# Reading a minibinder interface, edit by edit

The target is a phorbol-ester/DAG-type domain-containing protein from Pentapetalae.

Target sequence: MKYNEISHFSHPQHRLKPSYTEVPFKCDGCKEVGIGSNYKCTTCNYDLHVHCALPSPSIAHPFYTKCSFQFLTRPPGSIARYCNACEKVVSGFVYHCKLCGFDLHPCCAKLPTMLDDGEVELYLYRKVGSACHRCGRKGRSWSYR

Starting binder: MDFHISFLSKELFKKLRKIFKKFGKKGESGKEFIERVTKENPSARKFFEQLEKLLSEEEKQEVVDLLDFLSEIQ

Modelled complex:
């Protein structure tokens, strides 16, 4: 057994190992794109974000101070749910706030509050007001500026 | 100006910034940038072709919007 490999509930038939990629991959947990560090199956084509492979069971987020978001393997209930950050559908792993009924993709929940490469500084903010869901550019609840 | 990318991470941002710093041109649209660098550079081509394969049309536009933003602020 390799000490850095893990067993993961979403892929119990095989072990996953830490890996790195310079090209994008699709996370089989949350169904969103990733790049860089990940966990990859040693046997088949199965990839997870690090934060999906080793999730915090619950998180807080400063945009929703009343919420304790619980990690769930799929959205609760039988009707479509949408991410409060990006307004796109949630279809796999999700952080769900039972109190408020809010949902966040794990990658949205982990969005950096600041992006800084030494030349550009961008800050995450929550837009106030309604949004045009699925129109692409505008109408998202969260953006960088 | 603002932008949104639902799958953005520090790693993805760093990768896009690295490609843009290396090959970017002031005033070039994000769409023109992608088309040009994928023709000219195999590593950039591999990256953008894989990204395009994985993204919805909306998400592709989000990447273009980020590149537009970067072009305007340099």
């Amino acid at each position: 057994m390799k000490y850095n490999e893990i067993s993961h509930f979403s892929h119990p038939q095989h072990r996953l190992k830490p890996s790195y990629t310079e090209v994008p991959f699709k996370c089989d947990g949350c169904k969103e794109v990733g790049i860089g560090s990940n966990y990859k199956c040693t046997t088949c084509n199965y990839d997870l974000h690090v934060h999906c492979a080793l999730p915090s069971p619950s998180i807080a987020h400063p945009f929703y101070t009343k919420c304790s978001f619980q990690f769930l393997t799929r959205p609760p209930g039988s009707i479509a749910r949408y991410c409060n950050a990006c307004e796109k559908v949630v279809s796999g792993f999700v952080y769900h706030c039972k109190l408020c009924g809010f949902d966040l993709h794990p990658c949205c929940a982990k969005l950096p509050t600041m992006l800084d490469d030494g030349e550009v500084e961008l800050y995450l903010y929550r837009k106030v007001g309604s949004a045009c869901h699925r129109c692409g550019r505008k109408g998202r609840s969260w953006s960088y500026r | 100006m603002d932008f949104h990318i639902s799958f953005l991470s520090k790693e993805l941002f760093k990768k896009l910034r690295k490609i843009f710093k290396k090959f970017g041109k002031k005033g070039e649209s994000g769409k023109e940038f992608i088309e040009r660098v994928t023709k000219e550079n195999p590593s950039a081509r591999k990256f953008f072709e894989q990204l395009e394969k994985l993204l919805s049309e909306e998400e592709k536009q989000e990447v273009v919007d980020l590149l537009d933003f970067l072009s305007e602020i340099q």

All structures and binding changes here are computed predictions, not measurements.

## The binder's opening loop and first helix

Problem: Do predictions favor making the mutant with S to E at position 6 and F to E at position 7 over the reference, the best design so far?

Solution: No, predicted binding falls sharply. Binder S6 lay against target C86 and hydrogen-bonded to K88, while binder F7 covered target V33. The glutamates keep none of these contacts and the pose shifts, suggesting that this loop accommodates the added charge poorly.

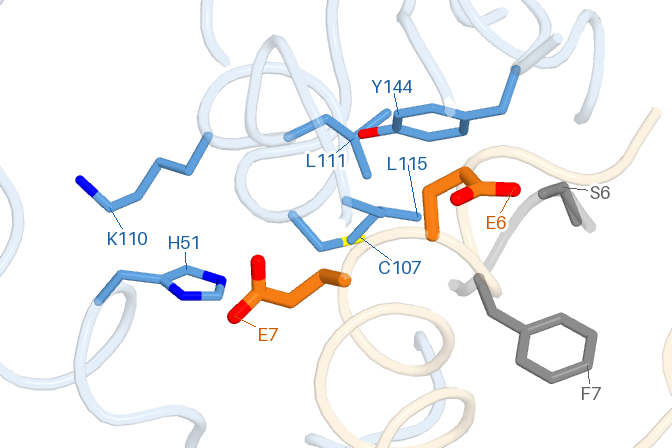
S to E at position 6 and F to E at position 7, with old side chains gray, new ones orange, and target residues including C107, L111 and Y144 blue. Each close-up shows one of several predicted models, with close polar atoms joined by dashes; some don't hold up in repeat predictions, and the text doesn't count them.

Problem: Is the mutant with M to Q at position 1 and I to P at position 5 a poorer predicted binder?

Solution: No, it is predicted to be better and becomes the reference. Binder position 1 remains peripheral. I5 only grazed target L111, whereas P5 nestles against L111, W142 and Y144. Proline's rigid, nonpolar ring plausibly suits this aromatic patch, though neither edit is tested alone.

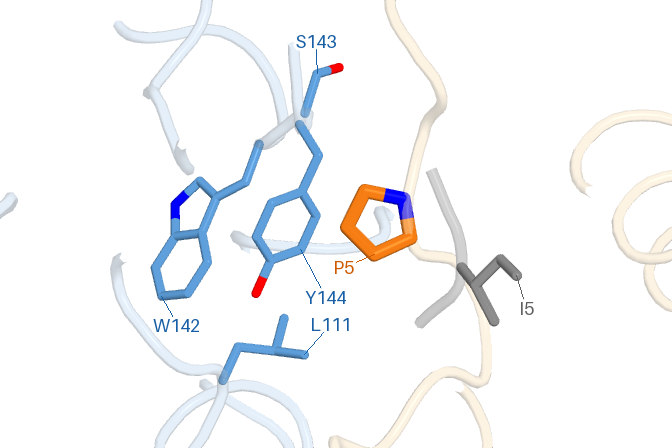
I to P at position 5, beside target L111, W142 and Y144.

Problem: Would F to Y at position 13 and F to M at position 47 disrupt predicted binding?

Solution: No, predicted binding looks undisturbed, and the reference stays. Binder Y13 preserves the ring contact with target L115 and L122. Binder M47 keeps target P24 but releases I35, apparently at little cost.

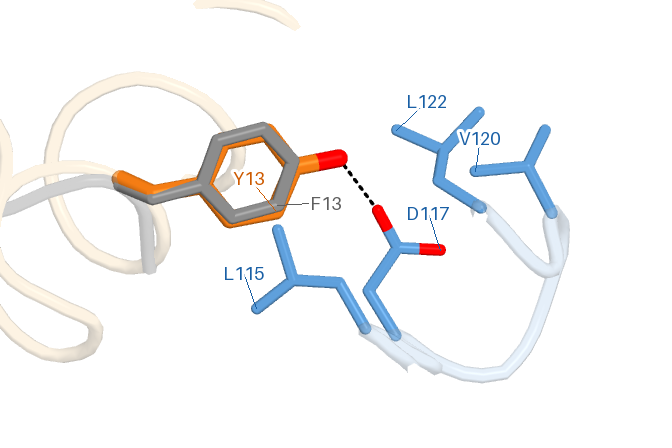
F to Y at position 13, near target L115, V120 and L122.

Problem: How do F to S at position 13 and K to H at position 21 change predicted binding?

Solution: They erode it severely. Binder S13 loses target L115 and L122, and both H21 and R17 lack the former salt bridges to target D117. Lost nonpolar coverage and lost charge pairing could each contribute.

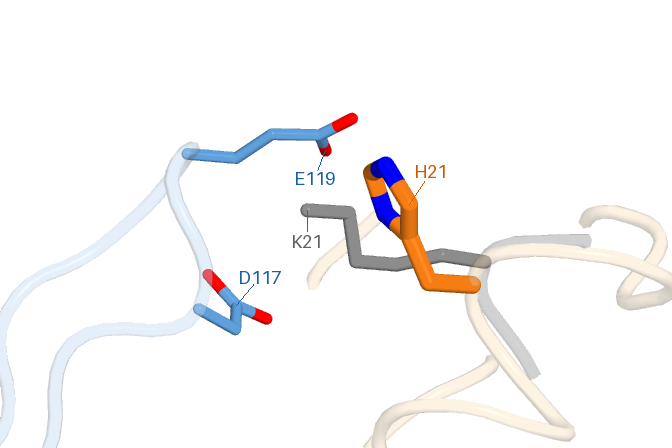
K to H at position 21, near target D117 and E119.

## Around the target's P24 and the binder's loop

Problem: Should I prioritize E to V at position 11 with L to F at position 54?

Solution: No, predicted binding drops steeply. Binder V11 gains contact with target I35. Binder F54 keeps target P24 and F25 but trades V33 for K26, so the ring may fit this patch less well than leucine.

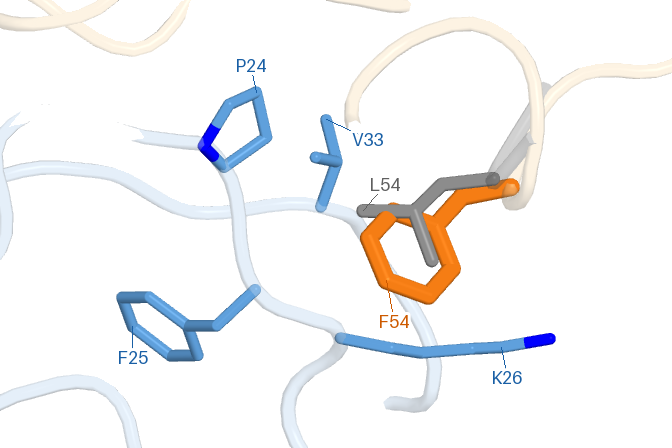
L to F at position 54, with target P24, F25, K26 and V33.

Problem: Is the mutant with F to W at position 7 and L to Y at position 54 a poorer predicted binder?

Solution: Yes, it is predicted to be poorer. Binder W7, like F7 in the reference, only skims the target. Binder Y54 retains leucine's partners and adds target K26, but S6 and E62 both lose target K88. Extra bulk apparently brings no net benefit.

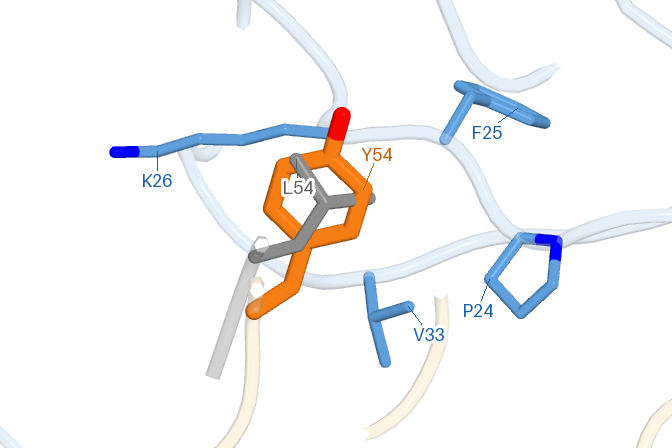
L to Y at position 54, with target P24, F25, K26 and V33.

Problem: Would K to R at position 15 and F to Y at position 47 disrupt predicted binding?

Solution: Yes, predicted binding suffers. Binder R15 still pairs with target E22, and Y47 still rests on target P24 and I35. The contacts do not explain the decline.

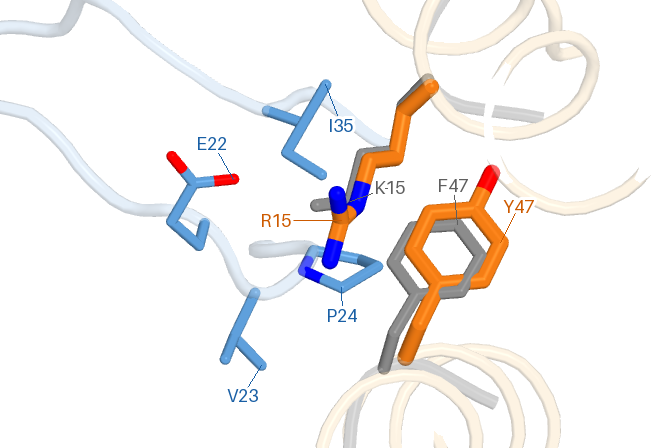
K to R at position 15 and F to Y at position 47, near target E22, P24 and I35.

Problem: What do S to T at position 6 and L to F at position 51 do to predicted binding?

Solution: They weaken it greatly. Binder T6 loses serine's contact with target K88 and merely brushes E32, C86 and C108, while binder F51 keeps target P24. Both edits add bulk, so crowding at either site is possible.

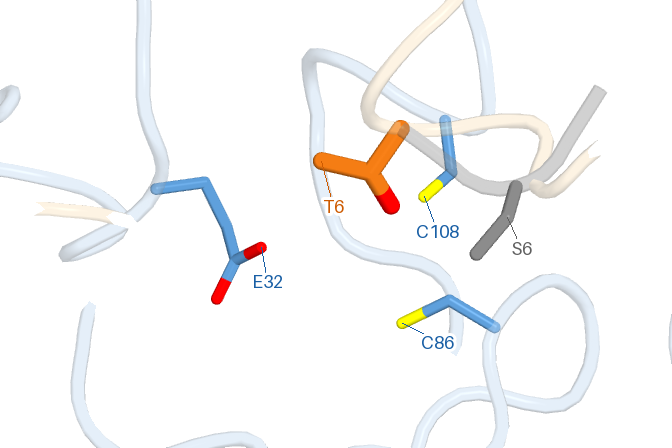
S to T at position 6, near target E32, C86 and C108.

Problem: Is L to S at position 8 with L to Y at position 54 worth prioritizing?

Solution: No, predicted binding falls. Binder S8 loses leucine's light touch on target L115 and Y144, and Y54 again adds target K26. Serine probably suits those nonpolar neighbors poorly, but the tyrosine may share responsibility.

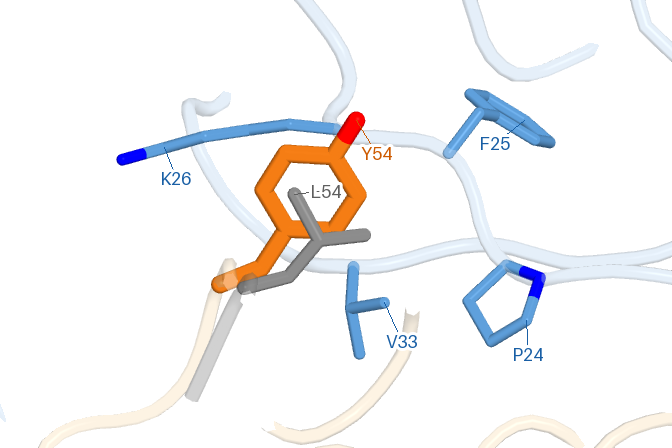
L to Y at position 54, beside target P24, F25, K26 and V33.

Problem: Is the mutant with L to S at position 54 and F to M at position 69 a poorer predicted binder?

Solution: Yes, it is predicted to be much poorer. Binder M69 still meets target L122, but S54 gives up target P24 and F25, retaining only V33. A small polar side chain likely leaves this hydrophobic patch underfilled.

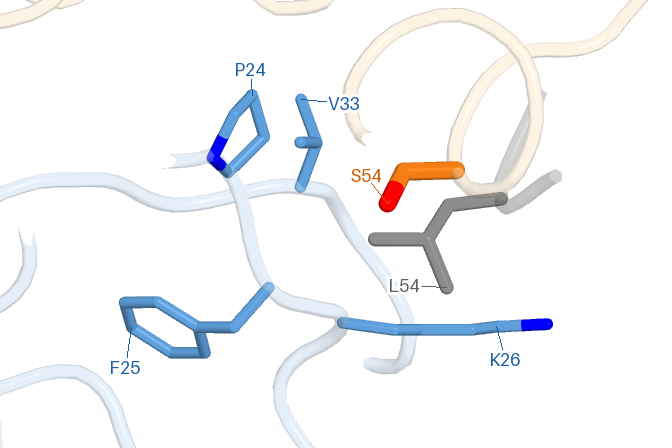
L to S at position 54, with target P24, F25, K26 and V33.

Problem: Would L to F at position 8 and L to G at position 55 disrupt predicted binding?

Solution: Yes, the modelled interaction weakens. Binder F8 settles against target Y144, but G55 loses its faint contact with target V33, and neighboring L54 leaves V33 too. Glycine's flexibility may loosen that part of the binder.

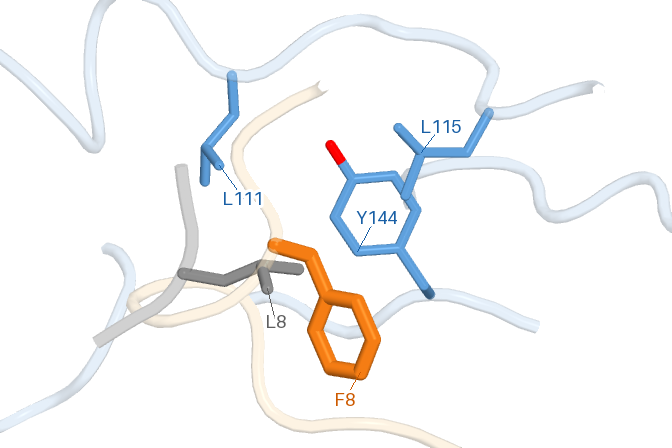
L to F at position 8, near target L111, L115 and Y144.

## The binder's helices and the target's charged and nonpolar patches

Problem: How do K to Y at position 21 and F to L at position 69 affect predicted binding?

Solution: They reduce it heavily. Binder L69 maintains contact with target L122, but neutral Y21 cannot replace lysine's salt bridge to target D117. As with histidine there, losing positive charge is a plausible cause.

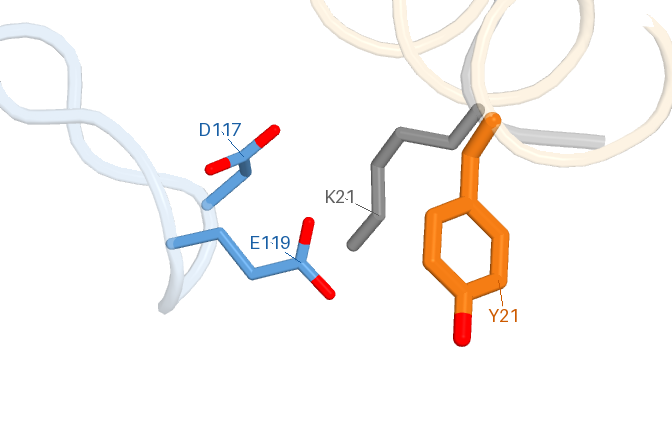
K to Y at position 21, near target D117 and E119.

Problem: Should I prioritize K to G at position 46 with L to G at position 54?

Solution: No, predicted binding plummets. Binder G46 loses target V23, and G54 scarcely reaches the patch that leucine covered. Glycines also tend to destabilize helices, which may compound the lost packing.

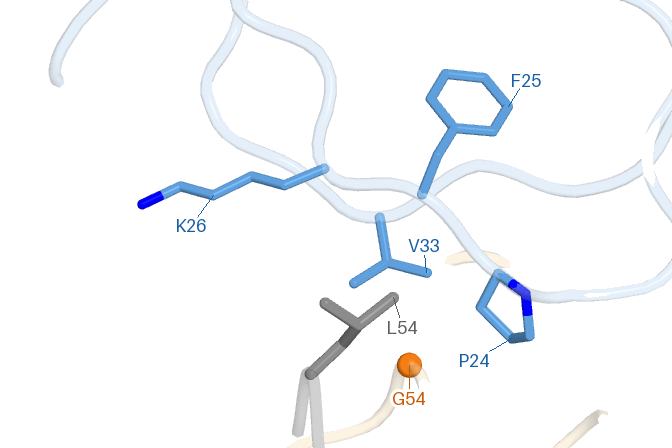
L to G at position 54, with target P24, F25, K26 and V33.

## The binder's N-terminal region and third helix

Problem: Is the mutant with H to N at position 4 and L to M at position 12 a poorer predicted binder?

Solution: No, predicted binding improves, making this the new reference. Binder N4 surrenders histidine's hydrogen bonds to target C86, S141 and W142, while M12 keeps target I35. Elsewhere, binder L8 gains target L115 and F13 gains D117 and V120, although contacts with target K88 and L122 thin out. Better seating of L8 and F13 may outweigh those losses, but neither edit can be credited alone.

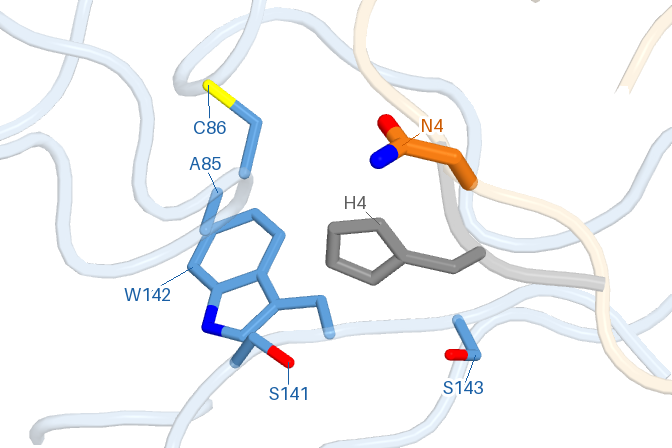
H to N at position 4, near target C86, S141 and W142.

Problem: Would D to E at position 2 and F to V at position 47 disrupt predicted binding?

Solution: No, predicted binding holds steady, and the reference stays. Binder E2 keeps the hydrogen bond to target Y125 and adds a salt bridge to K127. Binder V47 keeps target P24 but loses I35, so the changes may be minor or may cancel.

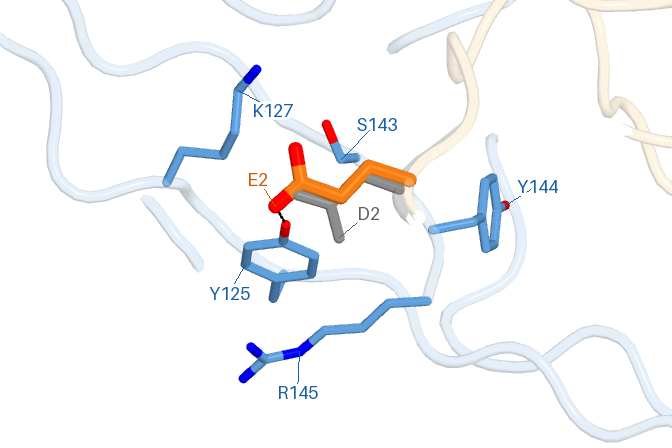
D to E at position 2, near target Y125, K127 and S143.

Problem: How do D to E at position 2 and S to K at position 43 change predicted binding?

Solution: They leave it about as is, and neither is kept. Binder position 43 makes no lasting target contact before or after. Binder E2 again reaches target K127, suggesting that this salt bridge adds little.

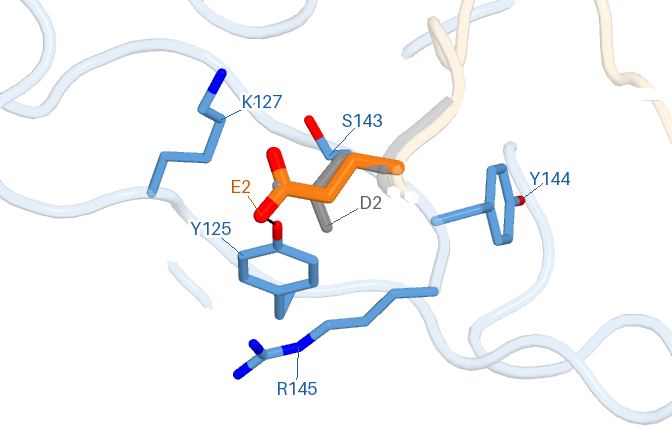
D to E at position 2, beside target Y125, K127 and R145.

Problem: Should I prioritize P to K at position 42 with S to K at position 43?

Solution: There is no particular reason to, as predicted binding is essentially unchanged. Neither binder position engages the target, which probably explains the tolerance. Binder K46 also slips off target V23 without evident cost.

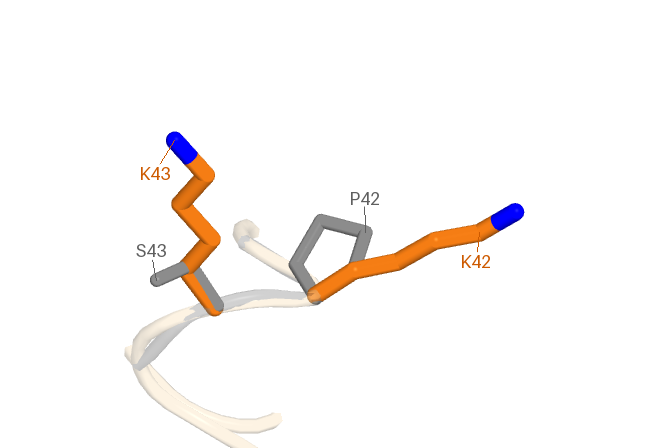
P to K at position 42 and S to K at position 43, with no target residue close enough to draw.

Problem: Is the mutant with L to A at position 8 and K to N at position 15 a poorer predicted binder?

Solution: Yes, it is predicted to be poorer. Binder A8 keeps target Y144 but loses L115, and N15 keeps target I35 but loses the E22 salt bridge. Either loss could matter.

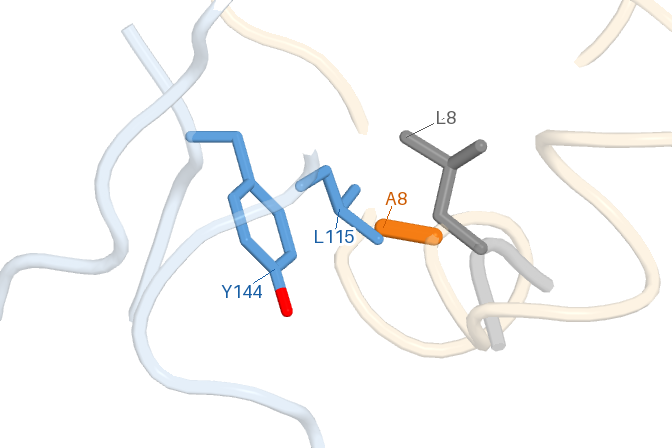
L to A at position 8, near target L115 and Y144.

## What the target wants

The best design overall carries M to Q at position 1, H to N at position 4, I to P at position 5 and L to M at position 12. It is predicted to bind better than the start, with a confidently modelled interface.

Final binder: QDFNPSFLSKEMFKKLRKIFKKFGKKGESGKEFIERVTKENPSARKFFEQLEKLLSEEEKQEVVDLLDFLSEIQ

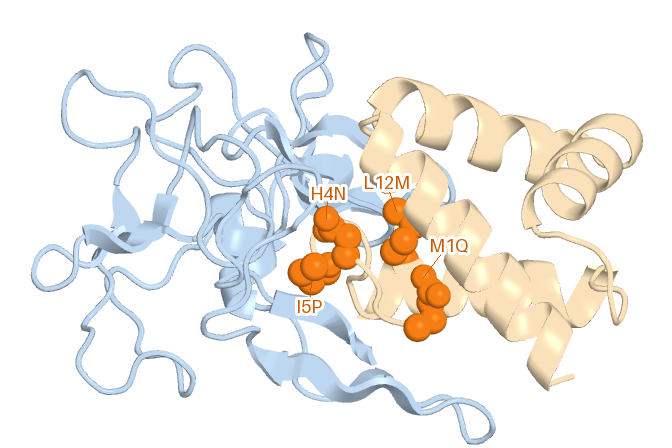
The final complex, with the target pale blue, the binder pale orange and changed side chains as orange spheres.

Because edits come in pairs, individual preferences remain inferences. The predictions favor nonpolar coverage: binder F3, P5 and L8 around target Y144, an aromatic ring at binder position 13 against target L115 and L122, and binder M12 on target I35. They especially favor leucine at binder position 54, spanning target P24, F25 and V33, since every mutant with a larger or smaller residue there fares worse.

They also favor positive charges facing the target's acids, with binder K15 at target E22 and binder R17 and K21 at target D117. Binder S6 and F69 appear best left alone, whereas positions 2, 42 and 43 tolerate the substitutions tried, and position 47 accepts methionine or valine. The predictions argue against paired glutamates at binder positions 6 and 7, replacing L8, neutralizing K21, and putting glycine at position 54 or 55.